# Two Helices on an Acidic Surface: Designing a Binder for a DUF7660 Domain

## How the starting design sits

The target is a DUF7660 domain-containing protein from Enterobacter, possibly one domain of a longer chain.

Target sequence: MNTKGINTRDDFIKFLENLSSNSRNNLSEWESKDLPSYFESMASWVEDMDGYYLNQKLPVPENVNWTFIADILMAARVYE

The binder is an 82-residue minibinder.

Starting design: SEAMIRKFGRNAVRKAVDAVISKRRKGASREEIRAAVEKGIRAAKRQKKYWLKVYTEPEDQRIVEEAFEEAAAFLRRLLEAV

Two binder helices lie against the target. Helix 1 brings M4, F8, N11, R14 and K15 to the stretch from S44 to G51, which is rich in acidic residues. Helix 2 runs from K39, near the target's E40, past A43, R46 and Q47 at E31 and E80, to Y50, W51 and V54, which meet W45, Y52, N55 and Y79. Y55 follows in a loop.

Structures and outcomes alike are computed, not measured: a model scores each predicted interface, and every change in binding described here comes from those scores.

## Helix 1 and helix 2 across the acidic face

What happens when both helices receive a large aromatic, through R14Y + Q47F? In the parent, R14 forms a salt bridge with the target's E47, while Q47 lies against Y79 and E80 and hydrogen-bonds to the backbone of E80. The pair is predicted to be strongly deleterious, so the parent stays. The model no longer places either new side chain reliably. Both swaps give up polar or charged groups that suit this surface, which may contribute, but the two effects can't be separated.

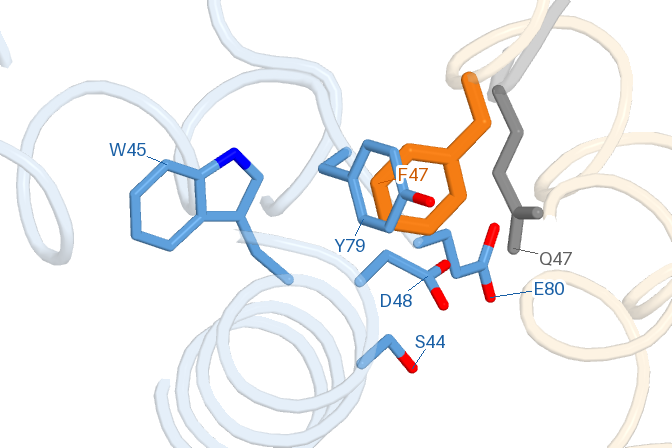
Close-up of Q47F laid onto the parent's pose, with the old side chain gray, the new one orange and the target's S44, W45, D48, Y79 and E80 blue. Dashes in these pictures mark polar contacts in a single prediction; only those that persist from model to model count as bonds in the text.

Can F8W + Y50F improve the aromatic contacts? F8 rests on D48; Y50 hydrogen-bonds to W45 and lies against W45 and Y79. Computed binding drops sharply, and the parent is kept. W8 gains a hydrogen bond to the backbone of D48 and touches G51, while F50 keeps its ring contacts but loses the hydrogen bond to W45. That missing polar contact is a plausible cost, though W8 may also be to blame.

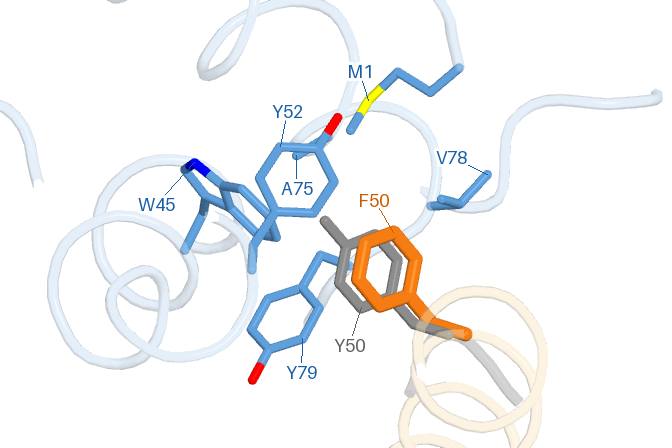
Close-up of Y50F, with the target's W45, Y52, A75, V78 and Y79 among the residues drawn.

What if the edge near E31 and E80 is changed by R46D + Q47G? R46 forms salt bridges with both glutamates, and Q47 contacts Y79 and E80. The modelled interaction gets weaker, and the parent remains. D46 now sits near E31 with the same negative charge, and G47 has no lasting target contact. Repulsion at 46 probably hurts, even though the binder's K49 picks up a salt bridge with E31; the loss of Q47's side chain may matter too.

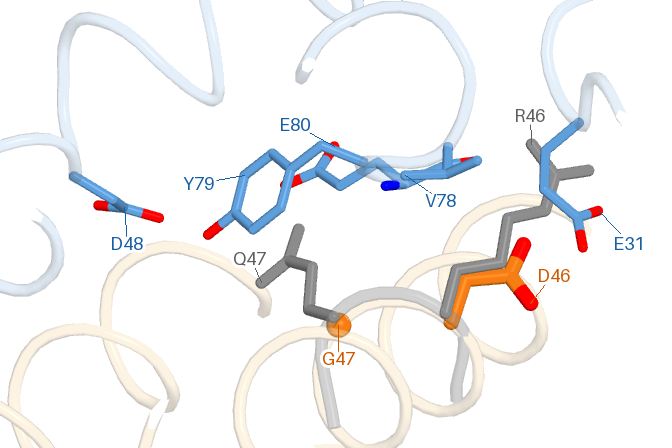
Close-up of R46D and Q47G, with the target's E31, D48, V78, Y79 and E80 drawn.

Does the design need the F8 ring and the K39 amine, or will F8S + K39R do? F8 covers D48, and K39 forms a salt bridge with E40. The pair is predicted to be neutral, so the parent is unchanged. S8 has only a faint contact with D48, and R39 holds no stable one. Neither original contact seems essential, perhaps because the rest of the interface compensates.

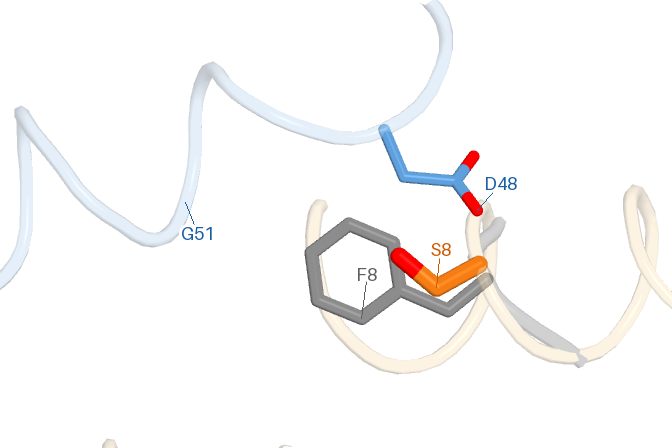
Close-up of F8S, with the target's D48 and G51 drawn.

What does F8Y + R14L do to helix 1? The parent has F8 against D48 and R14 paired with E47. Predicted affinity falls, and the parent stands. Y8 still covers D48 and adds a hydrogen bond to the backbone of G51, but L14 makes no steady contact. Leucine can't replace arginine's charge beside a glutamate, a possible reason, although Y8 could share the blame.

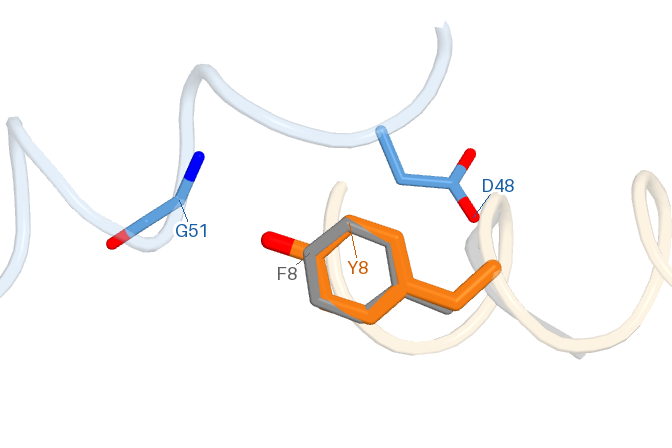
Close-up of F8Y, with the target's D48 and G51 drawn.

## The polar and charged rim

Can helix 2 do without a positive charge at 46, as in M4L + R46Q? M4 lies against D50 and G51; R46 bridges to E31 and E80. This variant is predicted to be beneficial and becomes the new parent. Q46 keeps touching E31 and E80 without the salt bridges, while L4 makes only light contact with D50, G51 and L54. W51 and V54 also lose contact with Y52. The listed contacts don't explain the gain, and neither swap can claim it alone.

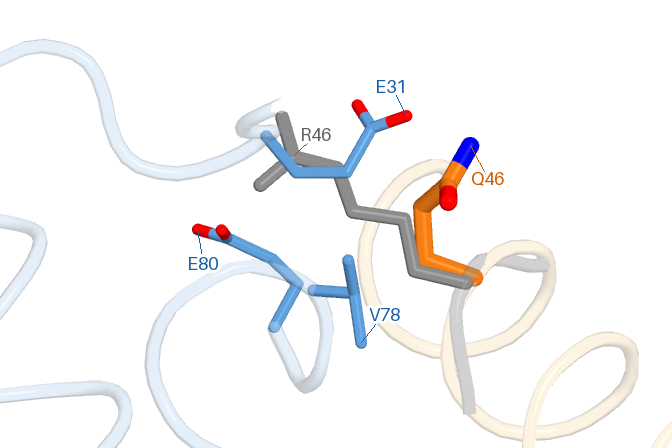
Close-up of R46Q, with the target's E31, V78 and E80 drawn.

Is arginine a better fit than lysine at 15, as K15R tests? In this parent, K15 hydrogen-bonds to S44 and to the backbone of E80. Computed binding goes up, and R15 is carried forward. It keeps the S44 hydrogen bond and forms salt bridges with both E47 and D48, though the E80 contact goes. Arginine's broad, positively charged head group probably suits this acidic pair.

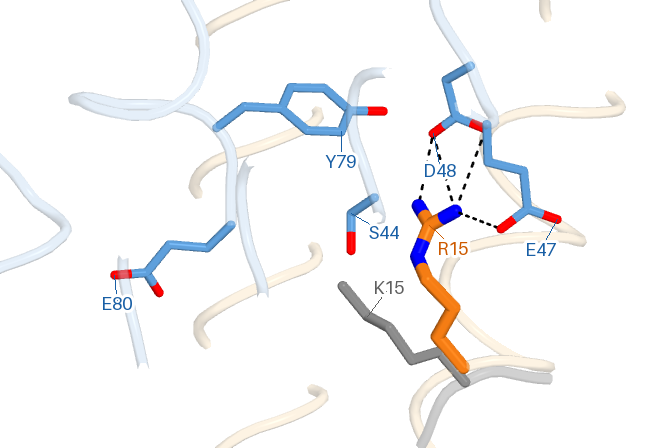
Close-up of K15R, with the target's S44, E47, D48, Y79 and E80 drawn.

How does the rim respond to a negative charge through A43D? A43 is a small residue resting on E80. The swap is predicted to be neutral, and the parent holds. D43 still touches E80 despite the matching charge, while Q47 loses its contacts there. Those changes look unfavorable, so the contacts don't explain why the prediction barely moves.

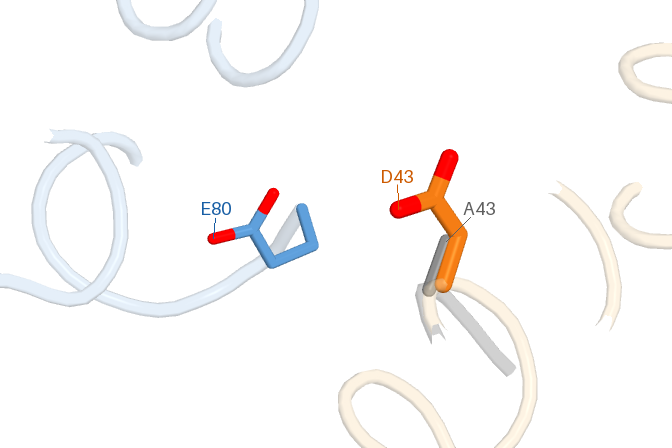
Close-up of A43D, with the target's E80 drawn.

## The aromatic center and its charged neighbors

What becomes of the interface under R15K + Y50I? R15 reaches S44, E47 and D48; Y50 hydrogen-bonds to W45 and lies against W45 and Y79. The pair is predicted to destabilize the complex severely, so the parent is retained. Neither new side chain has a dependable modelled position. Lysine at 15 was tolerated in an earlier parent, so suspicion falls on the lost tyrosine, without proof.

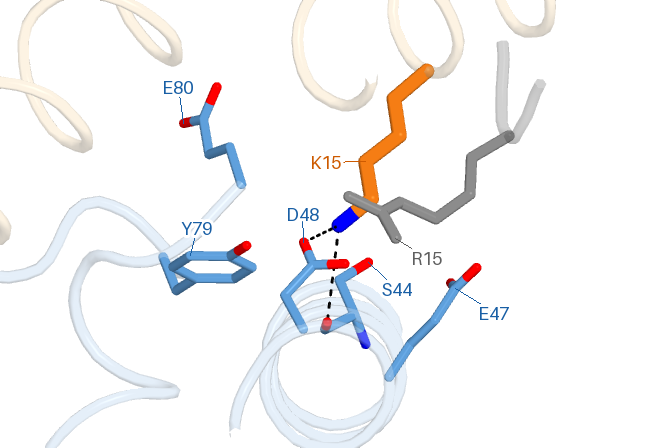
Close-up of R15K, with the target's S44, E47, D48, Y79 and E80 drawn.

Could K39Y + W51I move the aromatic group along helix 2? K39 pairs with E40, while W51 covers D48, G51 and Y79 and hydrogen-bonds to Y79. Predicted affinity falls steeply; the parent stays in place. Again the model finds no reliable placement for the new residues. Isoleucine lacks tryptophan's large ring and its hydrogen-bonding group, a likely cost, but K39Y may contribute.

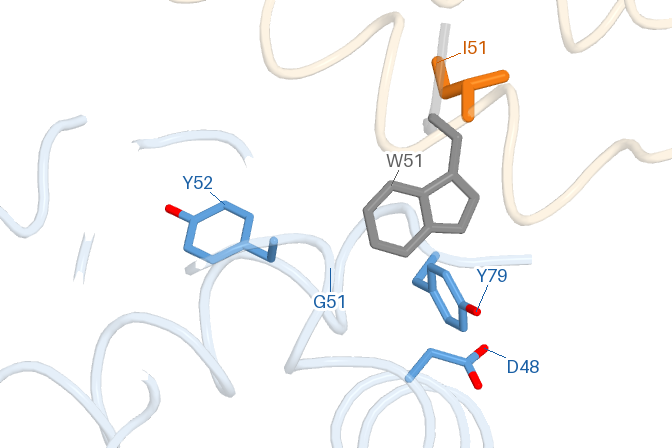
Close-up of W51I, with the target's D48, G51, Y52 and Y79 drawn.

Is the salt bridge at 14 needed, or does R14N suffice? R14 pairs with E47. Alone, this swap is predicted to be neutral, and the parent goes on unchanged. N14 has no steady target contact, while N11 moves against E47. R15 also pairs with E47, which may make the charge at 14 less critical.

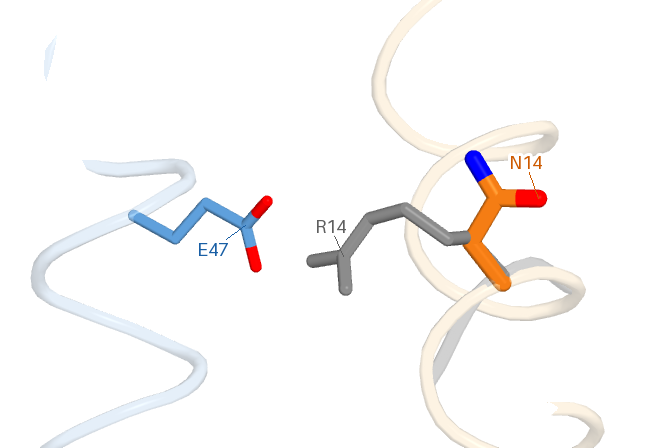
Close-up of R14N, with the target's E47 drawn.

And the salt bridge at 39, removed by K39N? K39 pairs with E40. Computed binding stays about level, so the parent is kept. N39 only grazes E80. This single swap suggests that the lysine's charge contributes little here.

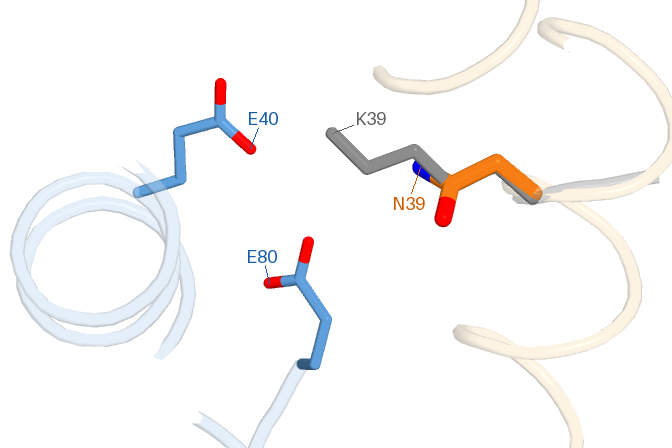
Close-up of K39N, with the target's E40 and E80 drawn.

## The ends of the contact surface

Can flexible greasy side chains replace two aromatics, as in F8L + Y55M? F8 touches D48 and G51, and Y55 lies against N55. The modelled interaction holds steady, and the parent keeps its place. L8 still covers D48, and M55 still meets N55. The main contacts survive, which may be why little changes.

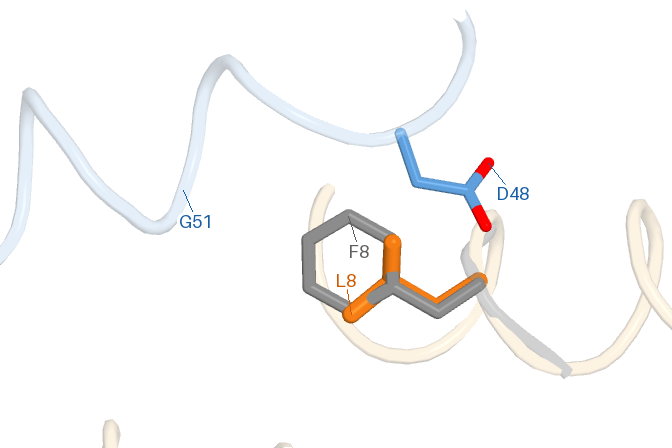
Close-up of F8L, with the target's D48 and G51 drawn.

What if the side chains are trimmed or made more polar, with R42A + Y55Q? R42 makes a marginal contact with E80, and Y55 rests on N55. The pair is predicted to be deleterious, leaving the parent in place. A42 reaches nothing steadily, and Q55 only skims N55. Losing the tyrosine's ring may weaken this end, but R42A is not ruled out.

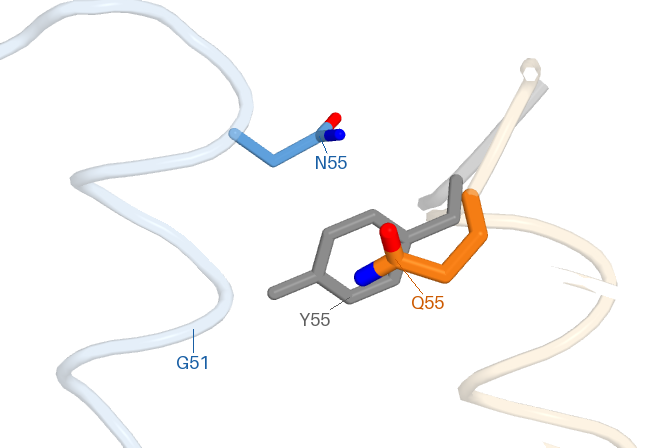
Close-up of Y55Q, with the target's G51 and N55 drawn.

Would small polar residues work in L4T + Y50N? L4 lies against D50, while Y50 contacts W45 and Y79 and hydrogen-bonds to W45. Predicted affinity declines, and the parent remains. T4 has a slight contact with G51; N50 keeps Y79 but loses W45 altogether. Asparagine has no aromatic ring to cover W45, a probable cost that can't be separated from L4T.

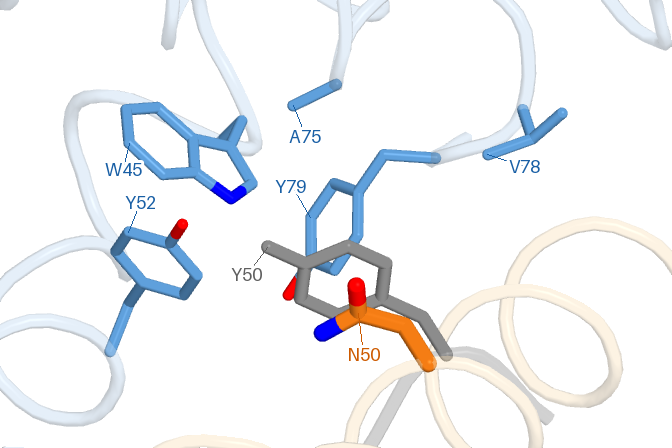
Close-up of Y50N, with the target's W45, Y52, A75, V78 and Y79 drawn.

What does a positive charge at 43 bring, combined with leucine at 8, in F8L + A43K? F8 touches D48 and G51, and A43 rests on E80. The combination is predicted to stabilize the complex, and it becomes the new parent. L8 keeps D48, while K43 forms a salt bridge with E40 and stays against E80; K39 gives up its own bridge to E40. Lysine's charge suits these glutamates. F8L was neutral alongside Y55M, so A43K is the likelier source, though not an isolated one.

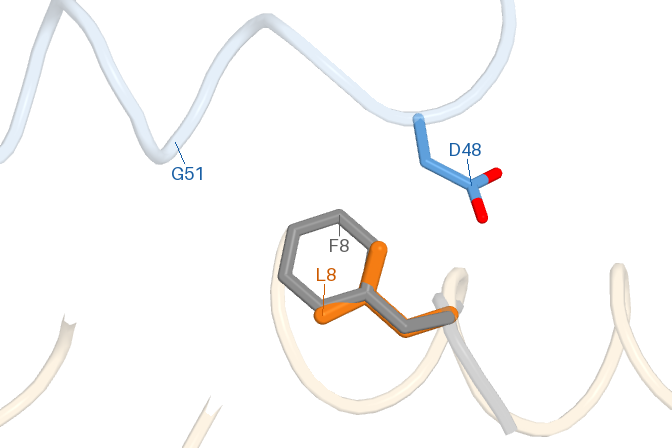
Close-up of F8L in the variant that also carries A43K, with the target's D48 and G51 drawn.

Does position 47 need a polar side chain, or will Q47I serve? Q47 lies against Y79 and E80 and hydrogen-bonds to the backbone of E80. The swap is predicted to be neutral, and the parent stays. I47 keeps only Y79, and Q46 loses its contacts with Y79 and the backbones of V78 and E80. W51 and V54 gain contact with G51 and N55, which may offset the losses.

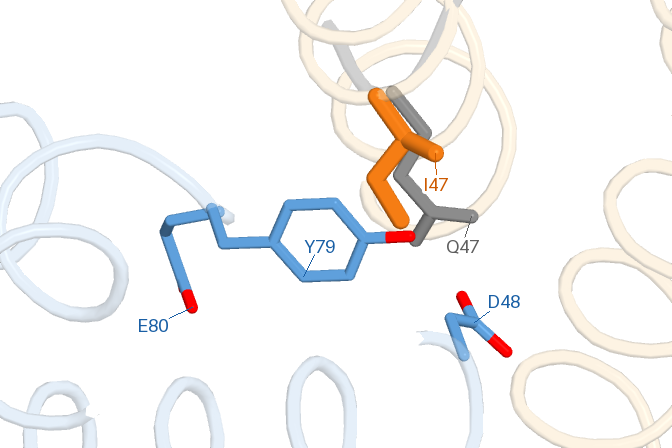
Close-up of Q47I, with the target's D48, Y79 and E80 drawn.

The overall best is therefore the parent carrying M4L, F8L, K15R, A43K and R46Q, with predicted binding far better than the starting design's.

Final design: SEALIRKLGRNAVRRAVDAVISKRRKGASREEIRAAVEKGIRKAKQQKKYWLKVYTEPEDQRIVEEAFEEAAAFLRRLLEAV

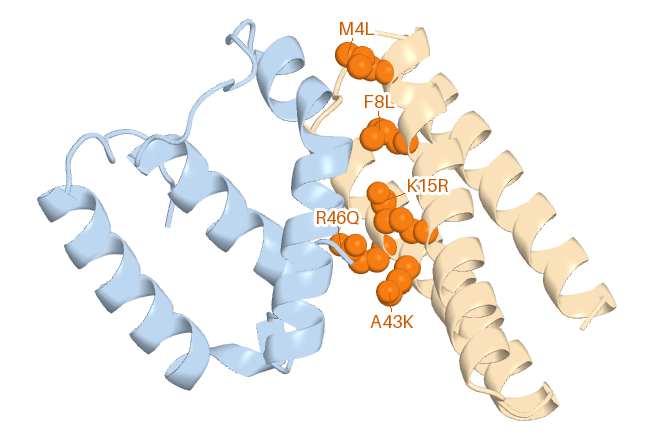
The whole final complex, with the target pale blue, the binder pale orange and the side chains that differ from the starting design shown as orange spheres.

## What this target wants from a binder

The predictions favor an aromatic center on helix 2. Y50 meets W45, V78 and Y79, and W51 meets D48, Y52 and Y79. Every swap tried at these positions came in a losing pair, so keeping both is the cautious choice, although no single swap proves it.

Around that center, the target's acidic residues favor well-placed positive charge. Arginine at 15 has the clearest support, because K15R improves the prediction alone. Lysine at 43 is promising beside E40 and E80, but its gain came with F8L. Not every salt bridge matters: R14N and K39N are each neutral alone. Position 46 does well with glutamine, in a gain shared with M4L, while aspartate there appears in a losing pair.

Position 8 tolerates leucine or serine in neutral pairs, so a large ring seems unnecessary. Position 47 accepts isoleucine, but phenylalanine and glycine both appear in losing pairs. At 55, methionine is tolerated beside F8L, while glutamine belongs to a losing pair.

The main things to avoid are disturbing Y50 or W51 and assuming that each added contact helps. Acidic swaps on the rim are also a risk, though A43D shows that the predicted penalty is not automatic.